User: The target is a pyridoxamine 5'-phosphate oxidase N-terminal domain-containing protein from Chloroflexota.

Target sequence: MTWQEFAQQAPELAALGQERLELNGLVMVGTLRKNGWPRISPVEPLFSNGQLYLGMMWHSQKALDLLKDPRCTIHNAVTDRQGSEGEFSIYGRAFDITNPGERQEYVRALFEKVGFQPEDREFHCFTVDIQSAAASTLVGEELHHQVWRAK

Starting minibinder sequence: GMSPHDRLKRKAVRKAKRNGASPKVIDRLRLMLAQYENDQPLEEFKKFLARFLPLFFESFGIPLN

In silico complex, binder last:
């Protein structure tokens, strides 16, 4: 399910999730190495056109993991040990966008946001097919959980 | 100590500073370099830097010297 489709089904959770995923400029992405061991990598997220994109340098190790096995997790970067930033995570599958028009849309949106324009052969642009999302929010002394699953 | 990748990342940041990159551009450079895995083969990282740095400097109007 795309981010937009997820947001249509769970608008409050999606809004909270986007805020938390964007807060610190990077998210943590879990991927599967060839040997099955996990990898966790910082990745810059981009929300544009109802999509969550994960931009990666061409043939970086995290990108090669996803090209072999698209299963991934995404978690907000957490810097405050008191839990004031909350937690938001999703799991699903990330697929590299190969359509030239869609790739140009990603490049345009990235340039608008940060002023950098990658060369076509220098990056992967993954879109995320979302299977589940969860948030944990500390309210007073209680930890409140929200969970959404694709049907 | 410091990995060869980290030495090259630091060198890239110093080059940007010497060529007049603003603090905001330096932060952007650091953010992008932090995403590159240090367990990549060093020669592949060097090839990446050789292509990436000219594009980065051009995008932000920084002279390449």
């Amino acid at each position: 399910m795309t981010w937009q489709e997820f947001a249509q089904q769970a608008p409050e959770l999606a809004a909270l999730g986007q805020e938390r995923l964007e807060l610190n400029g990077l998210v943590m992405v879990g991927t599967l190495r060839k040997n099955g061991w996990p990898r966790i990598s910082p990745v810059e997220p981009l929300f544009s056109n109802g999509q969550l994109y994960l931009g990666m340098m061409w043939h970086s190790q995290k990108a090669l993991d996803l090209l072999k096995d698209p299963r991934c997790t995404i978690h907000n970067a957490v810097t405050d040990r008191q839990g004031s930033e909350g937690e938001f995570s999703i799991y699903g599958r990330a697929f590299d966008i190969t359509n030239p028009g869609e790739r140009q849309e990603y490049v345009r949106a990235l340039f608008e946001k940060v002023g950098f324009q990658p060369e076509d052969r220098e990056f992967h642009c993954f879109t995320v097919d979302i299977q589940s999302a969860a948030a944990s929010t500390l309210v007073g002394e209680e930890l409140h959980h929200q969970v959404w699953r694709a049907k | 100590g410091m990995s060869p990748h980290d030495r090259l990342k630091r060198k890239a940041v110093r080059k940007a500073k010497r060529n007049g990159a603003s603090p905001k551009v330096i932060d952007r450079l650091r953010l992008m370099l932090a995403q590159y895995e240090n367990d990549q083969p060093l020669e592949e990282f060097k090839k990446f830097l050789a292509r990436f740095l000219p594009l980065f400097f051009e995008s932000f109007g920084i002279p390449l010297n």

All structures and outcomes here are computed predictions, not measurements, and real binding may differ.

Will S59Q let the binder engage the target more strongly?

Expert: Yes, it is predicted to bind more strongly. Ser59, on the binder's third helix, only grazes the target loop at Gly115, Phe116 and Gln117. The longer glutamine rests against Phe116 and Gln117 and forms a hydrogen bond with the Gln117 backbone, which probably explains the gain. This design becomes the template for further swaps.

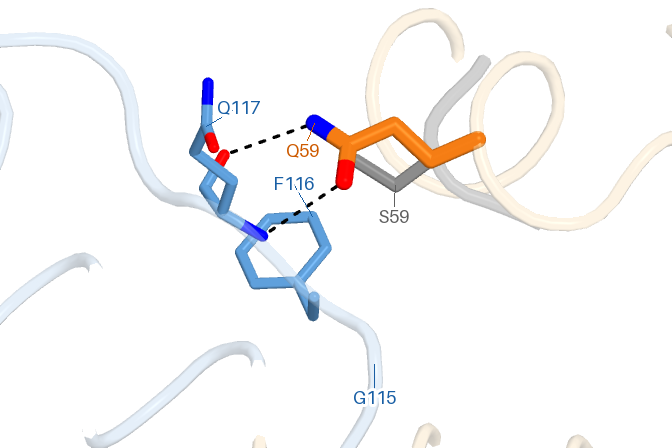
S59Q is shown with the old side chain in gray, the new one in orange, and target residues Gly115, Phe116 and Gln117 in blue. Only one of the repeated predictions is pictured each time, with dashes for its possible hydrogen bonds; only those that persist from model to model count as bonds in the text.

User: Evaluate how F48Y with F52P affects this binder compared with the template.

Expert: It probably underperforms by a wide margin, so the template stays. In the template, binder Phe48 lies against target Met57, and binder Phe52 against target Phe116. With both swaps, the binder has no reliable placement. Proline lacks the backbone hydrogen a helix needs and may disrupt the third helix, but its effect cannot be separated from the tyrosine's.

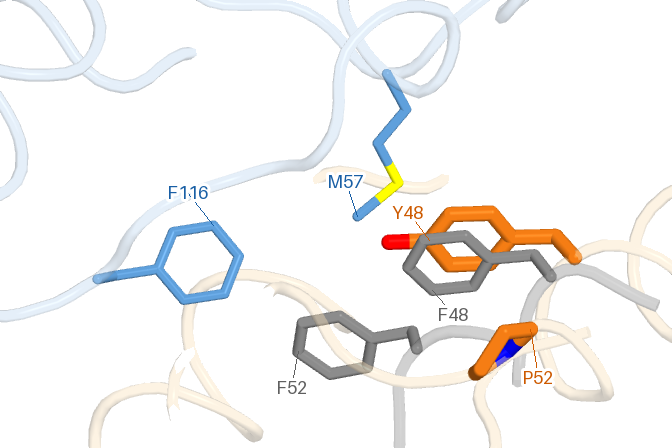
F48Y and F52P are shown with target Met57 and Phe116.

User: Rate F60Y: helps, hurts, or neutral?

Expert: It is predicted to hurt. Phe60, on the binder's third helix, sits against target Gly115 and Phe116. Tyrosine adds only a hydroxyl, yet the bound arrangement becomes uncertain. A polar tip may be hard to accommodate against this loop, and phenylalanine stays.

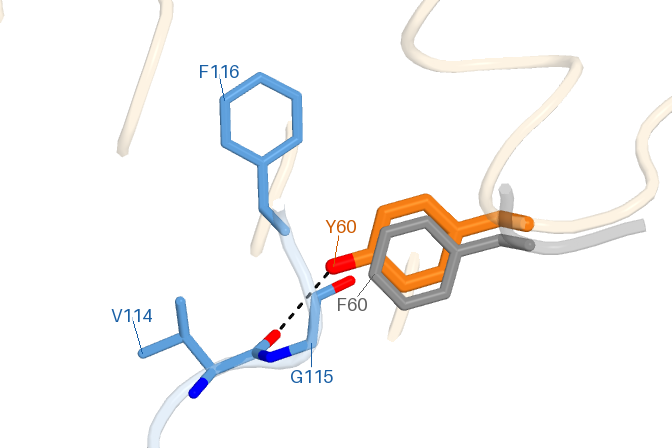
F60Y is shown beside target Val114, Gly115 and Phe116.

User: Will Q59L strengthen the binder's hold?

Expert: No, binding is expected to be much weaker. Binder Gln59 contacts target Phe116 and hydrogen bonds to the Gln117 backbone, while the leucine design finds no convincing fit. Leucine's side chain cannot make that bond, and serine was apparently too short, so the position seems to need both reach and polarity. The template keeps Gln59.

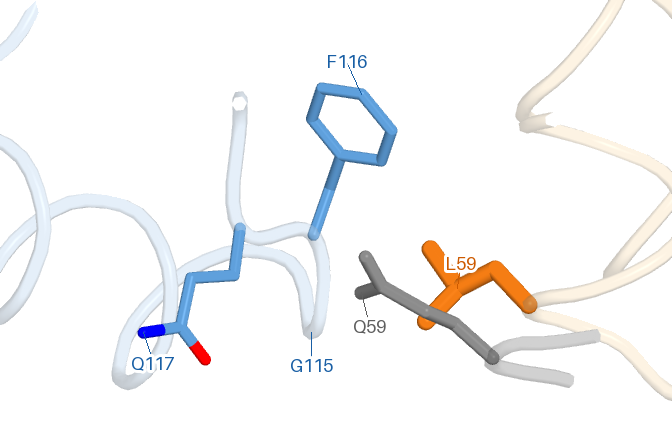
Q59L is shown with target Gly115, Phe116 and Gln117.

User: How does a design with L31I compare with the template?

Expert: It probably outperforms the template, and takes its place. Leu31, on the binder's second helix, touches target Gly25, Leu26 and Glu44. Isoleucine keeps only Leu26, while binder Gln40 gains a hydrogen bond to the backbone of target Gln61. Branching closer to the backbone may let the helix settle more favorably, even though the side chain itself touches less.

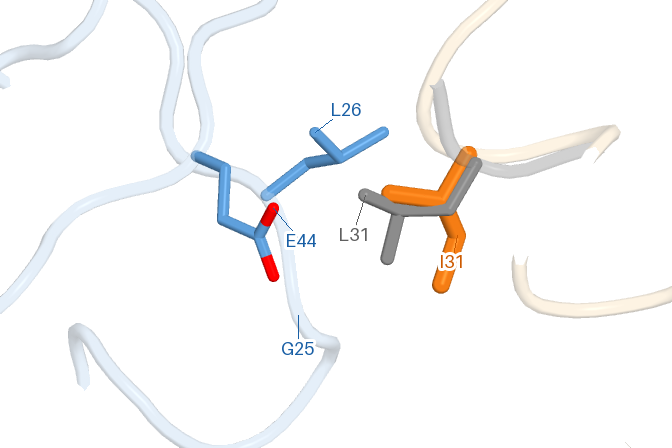
L31I is shown near target Gly25, Leu26 and Glu44.

User: Is E37D helpful, harmful or neutral?

Expert: Neutral, by prediction. Glu37, in the loop between the binder's second and third helices, forms a salt bridge with target Lys62 and hydrogen bonds to the backbone of Gln61 and Lys62. The shorter aspartate preserves these, which may be why it does as well despite losing the packing against Lys62 and binder Gln40's bond to the target Gln61 backbone. The template retains Glu37.

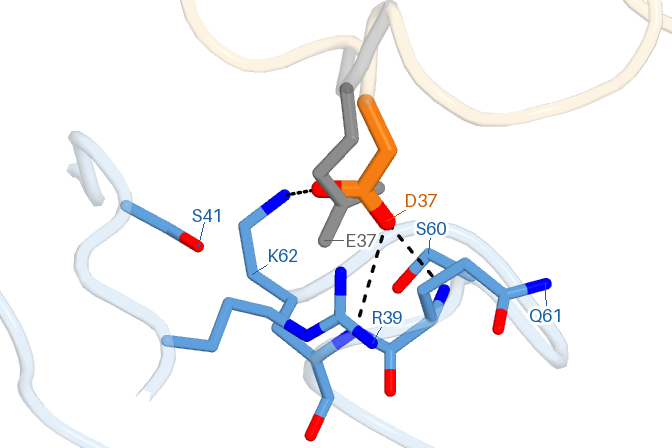
E37D is shown among target Arg39, Ser41, Ser60, Gln61 and Lys62.

User: Will D39P make the binder engage more strongly?

Expert: No, far less strongly in the prediction. Asp39, in the binder's loop, forms salt bridges with target Arg33 and Arg39. Proline removes the negative charge and constrains the backbone, and either could explain why no dependable complex emerges. The swap is dropped.

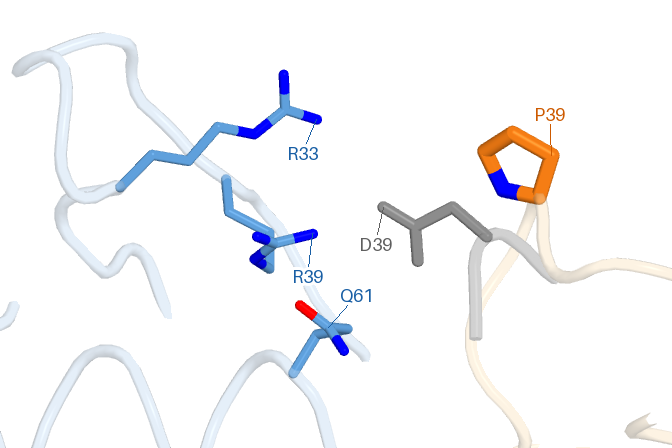
D39P is shown with target Arg33, Arg39 and Gln61.

User: Evaluate M32S together with F48M against the template.

Expert: This design probably falls far short, and is set aside. Met32, on the binder's second helix, leans on target Phe116, whereas serine makes no lasting contact. Binder residue 48 leaves target Met57 and only brushes Ser60. Binder Arg28 also shifts from target Val114 to Phe116, and binder Gln35 loses its packing with target Val43 and Glu44. Lost nonpolar contact is a plausible cause, though this design alone cannot assign it to either swap.

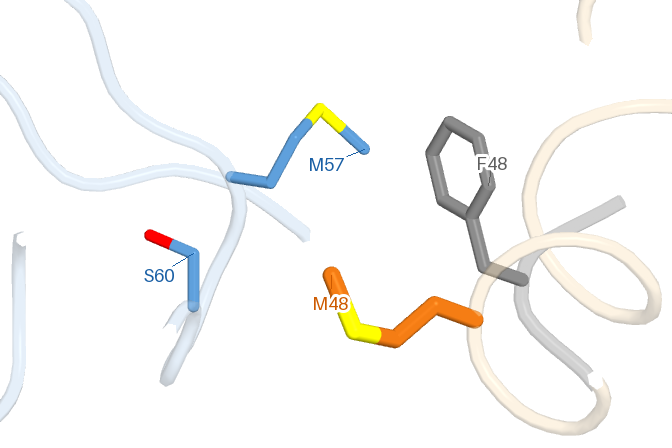
F48M is shown with target Met57 and Ser60.

User: Rate Y36R with R51K: helps, hurts, or neutral?

Expert: The pair is predicted to hurt badly. In the template, Tyr36 of the binder's loop rests on target Met57, and Arg51 of its third helix forms a salt bridge with target Glu122. The new design cannot be placed with confidence. Arginine may suit methionine poorly, or the shorter lysine may miss the glutamate. Neither swap is kept.

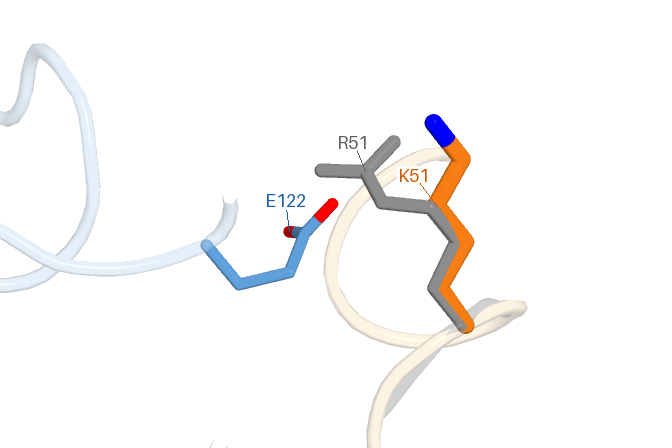
R51K is shown near target Glu122, with the variant laid onto the template's pose.

User: Will Q35M plus E37D give stronger engagement?

Expert: No, predicted binding is much weaker, and the template stands. E37D alone was neutral and keeps its polar contacts here, which points to Q35M. Gln35, on the binder's second helix, nestles against target Leu26, Val43 and Glu44 and hydrogen bonds to the Glu44 backbone. Methionine preserves the packing and the bond from its own backbone to target Lys62, but loses the Glu44 bond, the likely cost.

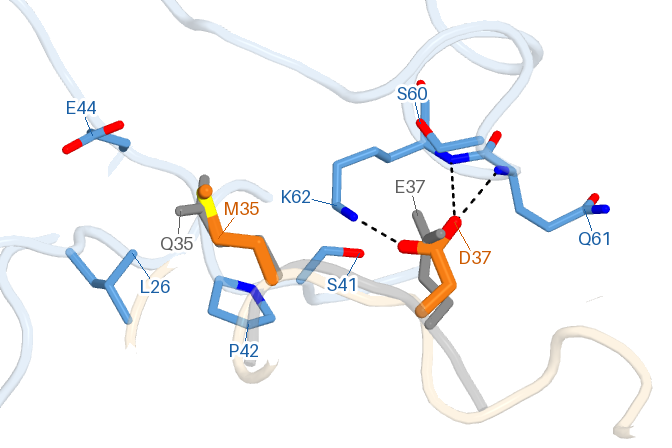
Q35M and E37D are shown with target residues including Leu26, Glu44, Gln61 and Lys62.

User: How does D6Q with F48M compare with the template?

Expert: It probably outperforms it by a wide margin, and becomes the new template. Position 6, on the binder's first helix, has no stable target contact before or after. Binder Met48 gives up phenylalanine's contact with target Met57 and merely skims Trp58, His59 and Ser60. Binder Gln35 now reaches target Met57 and binder Asp39 hydrogen bonds to target Gln61, while binder Gln40 loses its bonds to Gln61 and binder Glu37 its packing against target Lys62.

These exchanges do not readily explain so large a gain, and neither swap can take sole credit. They do leave M32S the likelier cause of the earlier loss alongside F48M.

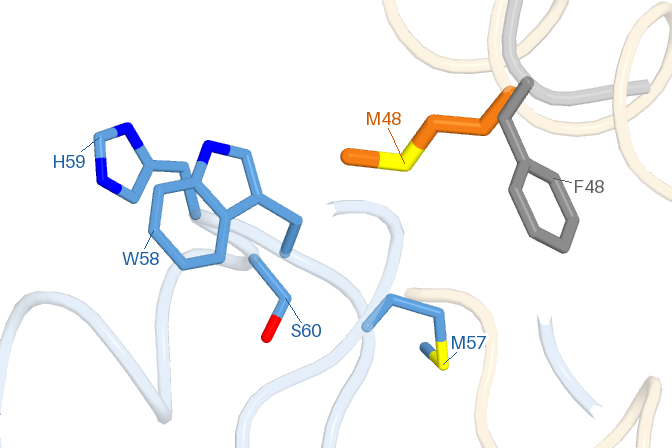
F48M is shown beside target Met57, Trp58, His59 and Ser60.

User: Does E37L with Q59T help, hurt or make no difference?

Expert: It is expected to hurt greatly, so both swaps are discarded. No trustworthy bound structure appears. Leucine cannot reproduce binder Glu37's salt bridge to target Lys62, and threonine is probably too short to replace binder Gln59's bond to the target Gln117 backbone. Either loss or both could be responsible.

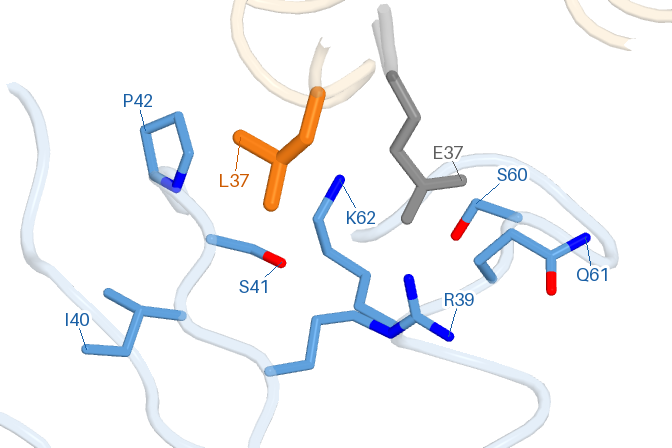
E37L is shown with target residues including Ser60, Gln61 and Lys62.

User: Will Y36D and Q40T together tighten binding?

Expert: No, modelled binding is far weaker, and the template is unchanged. In the binder's loop, Asp36 loses the ring's contact with target Met57, and Thr40 hardly reaches target Gln61, where glutamine sat snugly. Binder Gln35 also loses Met57, and binder Asp39 its bond to Gln61. New packing of binder Glu37 with target Lys62 and binder Met48 with target Met57 apparently cannot compensate. Each swap's share is unknown.

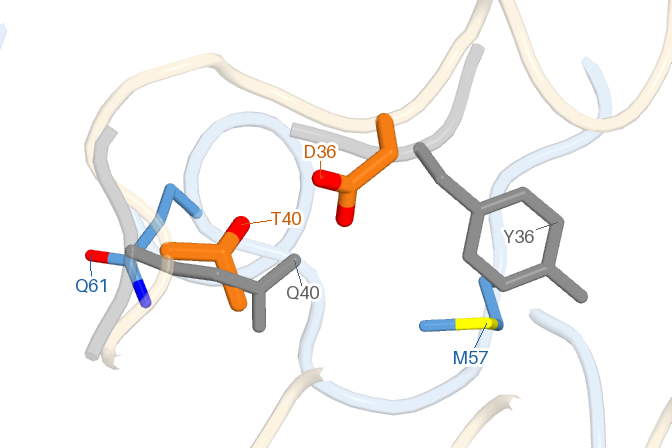
Q40T and Y36D are shown with target Met57 and Gln61.

User: Evaluate R28N combined with Q40S.

Expert: It probably does much worse than the template and is not carried forward. Arg28, on the binder's second helix, forms a salt bridge with target Glu44 and lies against Val114, while binder Gln40 touches target Gln61. With both shortened, the binder's position is unresolved. Losing the positive charge could matter, but the swaps are not separated.

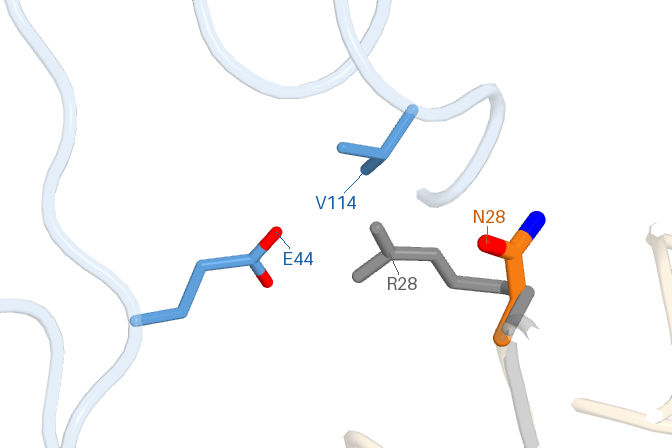
R28N is shown near target Glu44 and Val114, with the variant laid onto the template's pose.

User: Rate Y36F with D39E: helps, hurts, or neutral?

Expert: The pair is predicted to help, and both swaps join the template. Binder Phe36 still rests on target Met57, so that contact needs no hydroxyl. Binder Glu39 keeps the salt bridges to target Arg33 and Arg39 but drops the bond to Gln61, and binder Gln35 loses touch with Met57. The ring and the charge survive, though the contacts reveal neither why the design improves nor which swap matters.

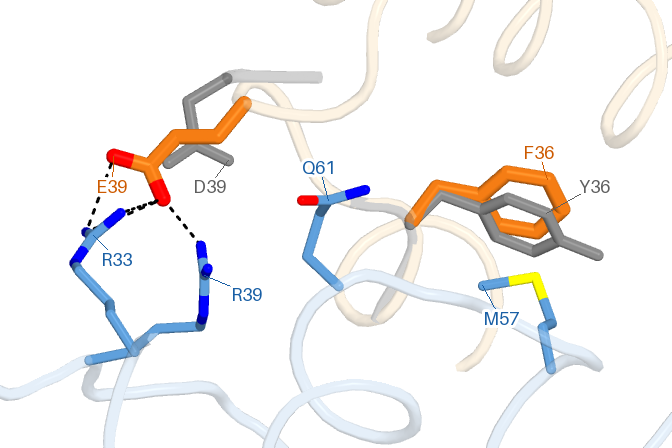
D39E and Y36F are shown with target Arg33, Arg39, Met57 and Gln61.

User: Will A34M let the binder engage the target more strongly?

Expert: No, it is expected to bind about as strongly. Ala34, on the binder's second helix, scarcely meets target Leu26 and Pro42, whereas methionine settles against both. The cost of ordering a flexible side chain may offset the added contact. Alanine stays.

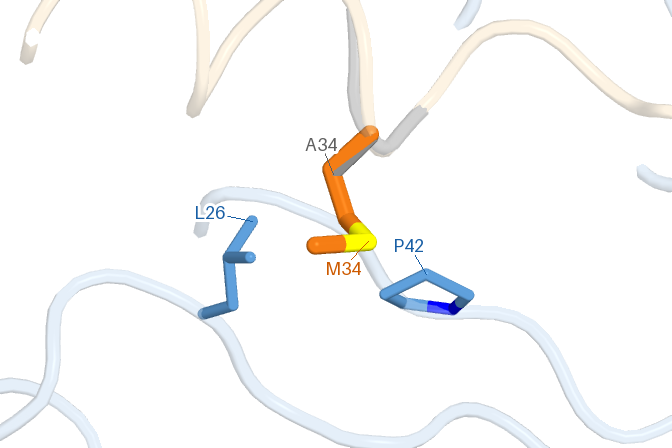
A34M is shown beside target Leu26 and Pro42.

User: How does M32F fare against the template?

Expert: It probably underperforms severely, so the binder keeps Met32. Phenylalanine retains target Phe116 and adds Met57, but its neighbors rearrange. Binder Phe52 and Leu55 both lose Phe116, with Phe52 moving to target Met57 and Glu122. Binder Gln35 loses its packing against target Glu44, while binder Arg51 gains a bond to the target Arg121 backbone. The bulky ring seems to disturb the cluster around Phe116.

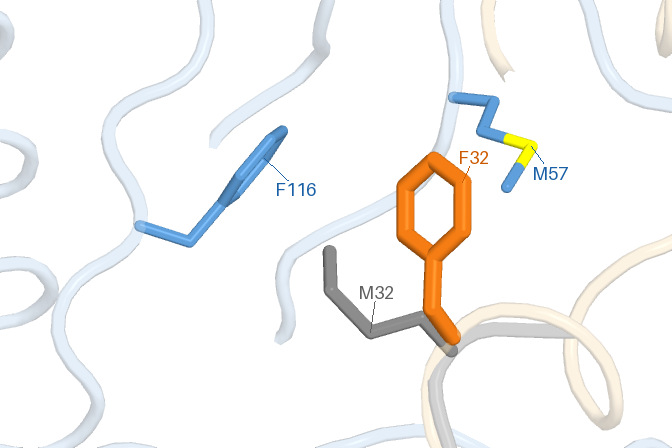
M32F is shown with target Met57 and Phe116.

User: Is M48Q helpful, harmful or neutral?

Expert: The prediction is neutral, and the template keeps methionine. Binder Met48 only skims target Trp58, His59 and Ser60, and glutamine just grazes Met57. With so little contact, polarity at this position may hardly matter.

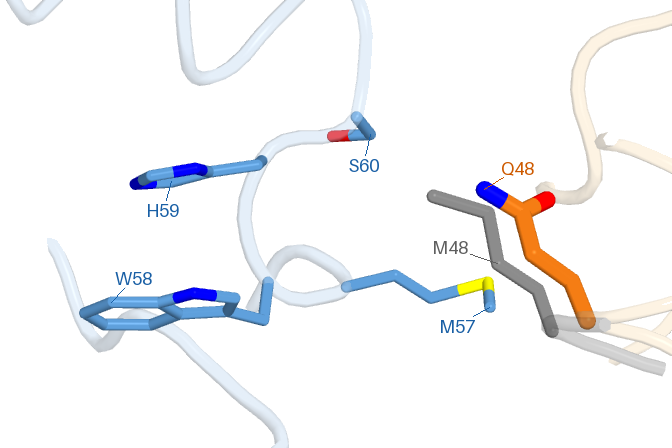
M48Q is shown near target Met57, Trp58, His59 and Ser60.

User: Which design is best overall, and what does this target want from a binder?

Expert: The best carries D6Q, L31I, Y36F, D39E, F48M and S59Q. It is predicted to be far better than the start, with a confidently modelled interface.

Its sequence: GMSPHQRLKRKAVRKAKRNGASPKVIDRLRIMLAQFENEQPLEEFKKMLARFLPLFFEQFGIPLN

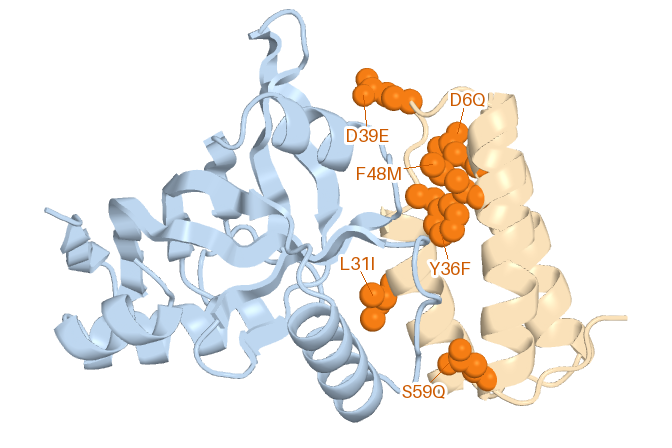
The whole final complex is shown with the target in pale blue, the binder in pale orange, and side chains that differ from the start as orange spheres.

The predictions favor a nonpolar cluster around target Phe116, built from binder Met32, Phe52, Leu55, Phe56 and Phe60. They also favor binder Ile31 against target Leu26 and an aromatic ring at binder position 36 against target Met57. Glutamines suit binder positions 35 and 59, where they bond to the backbone of target Glu44 and Gln117, respectively.

Complementary charges complete the interface. Acidic side chains at binder positions 37 and 39 meet target Lys62 and the Arg33 and Arg39 pair, while binder Arg28 and Arg51 meet target Glu44 and Glu122. There is more latitude at binder position 34, which accepts alanine or methionine, and at 48, which accepts methionine or glutamine.

In the binder, the predictions argue against nonpolar replacements for Gln35 or Gln59, phenylalanine at 32, tyrosine at 60 and proline at 39. Less certainly, since the evidence comes from paired swaps, they disfavor proline in the third helix, serine at 32, a charge at 36, and removing the charge at 28 or 37.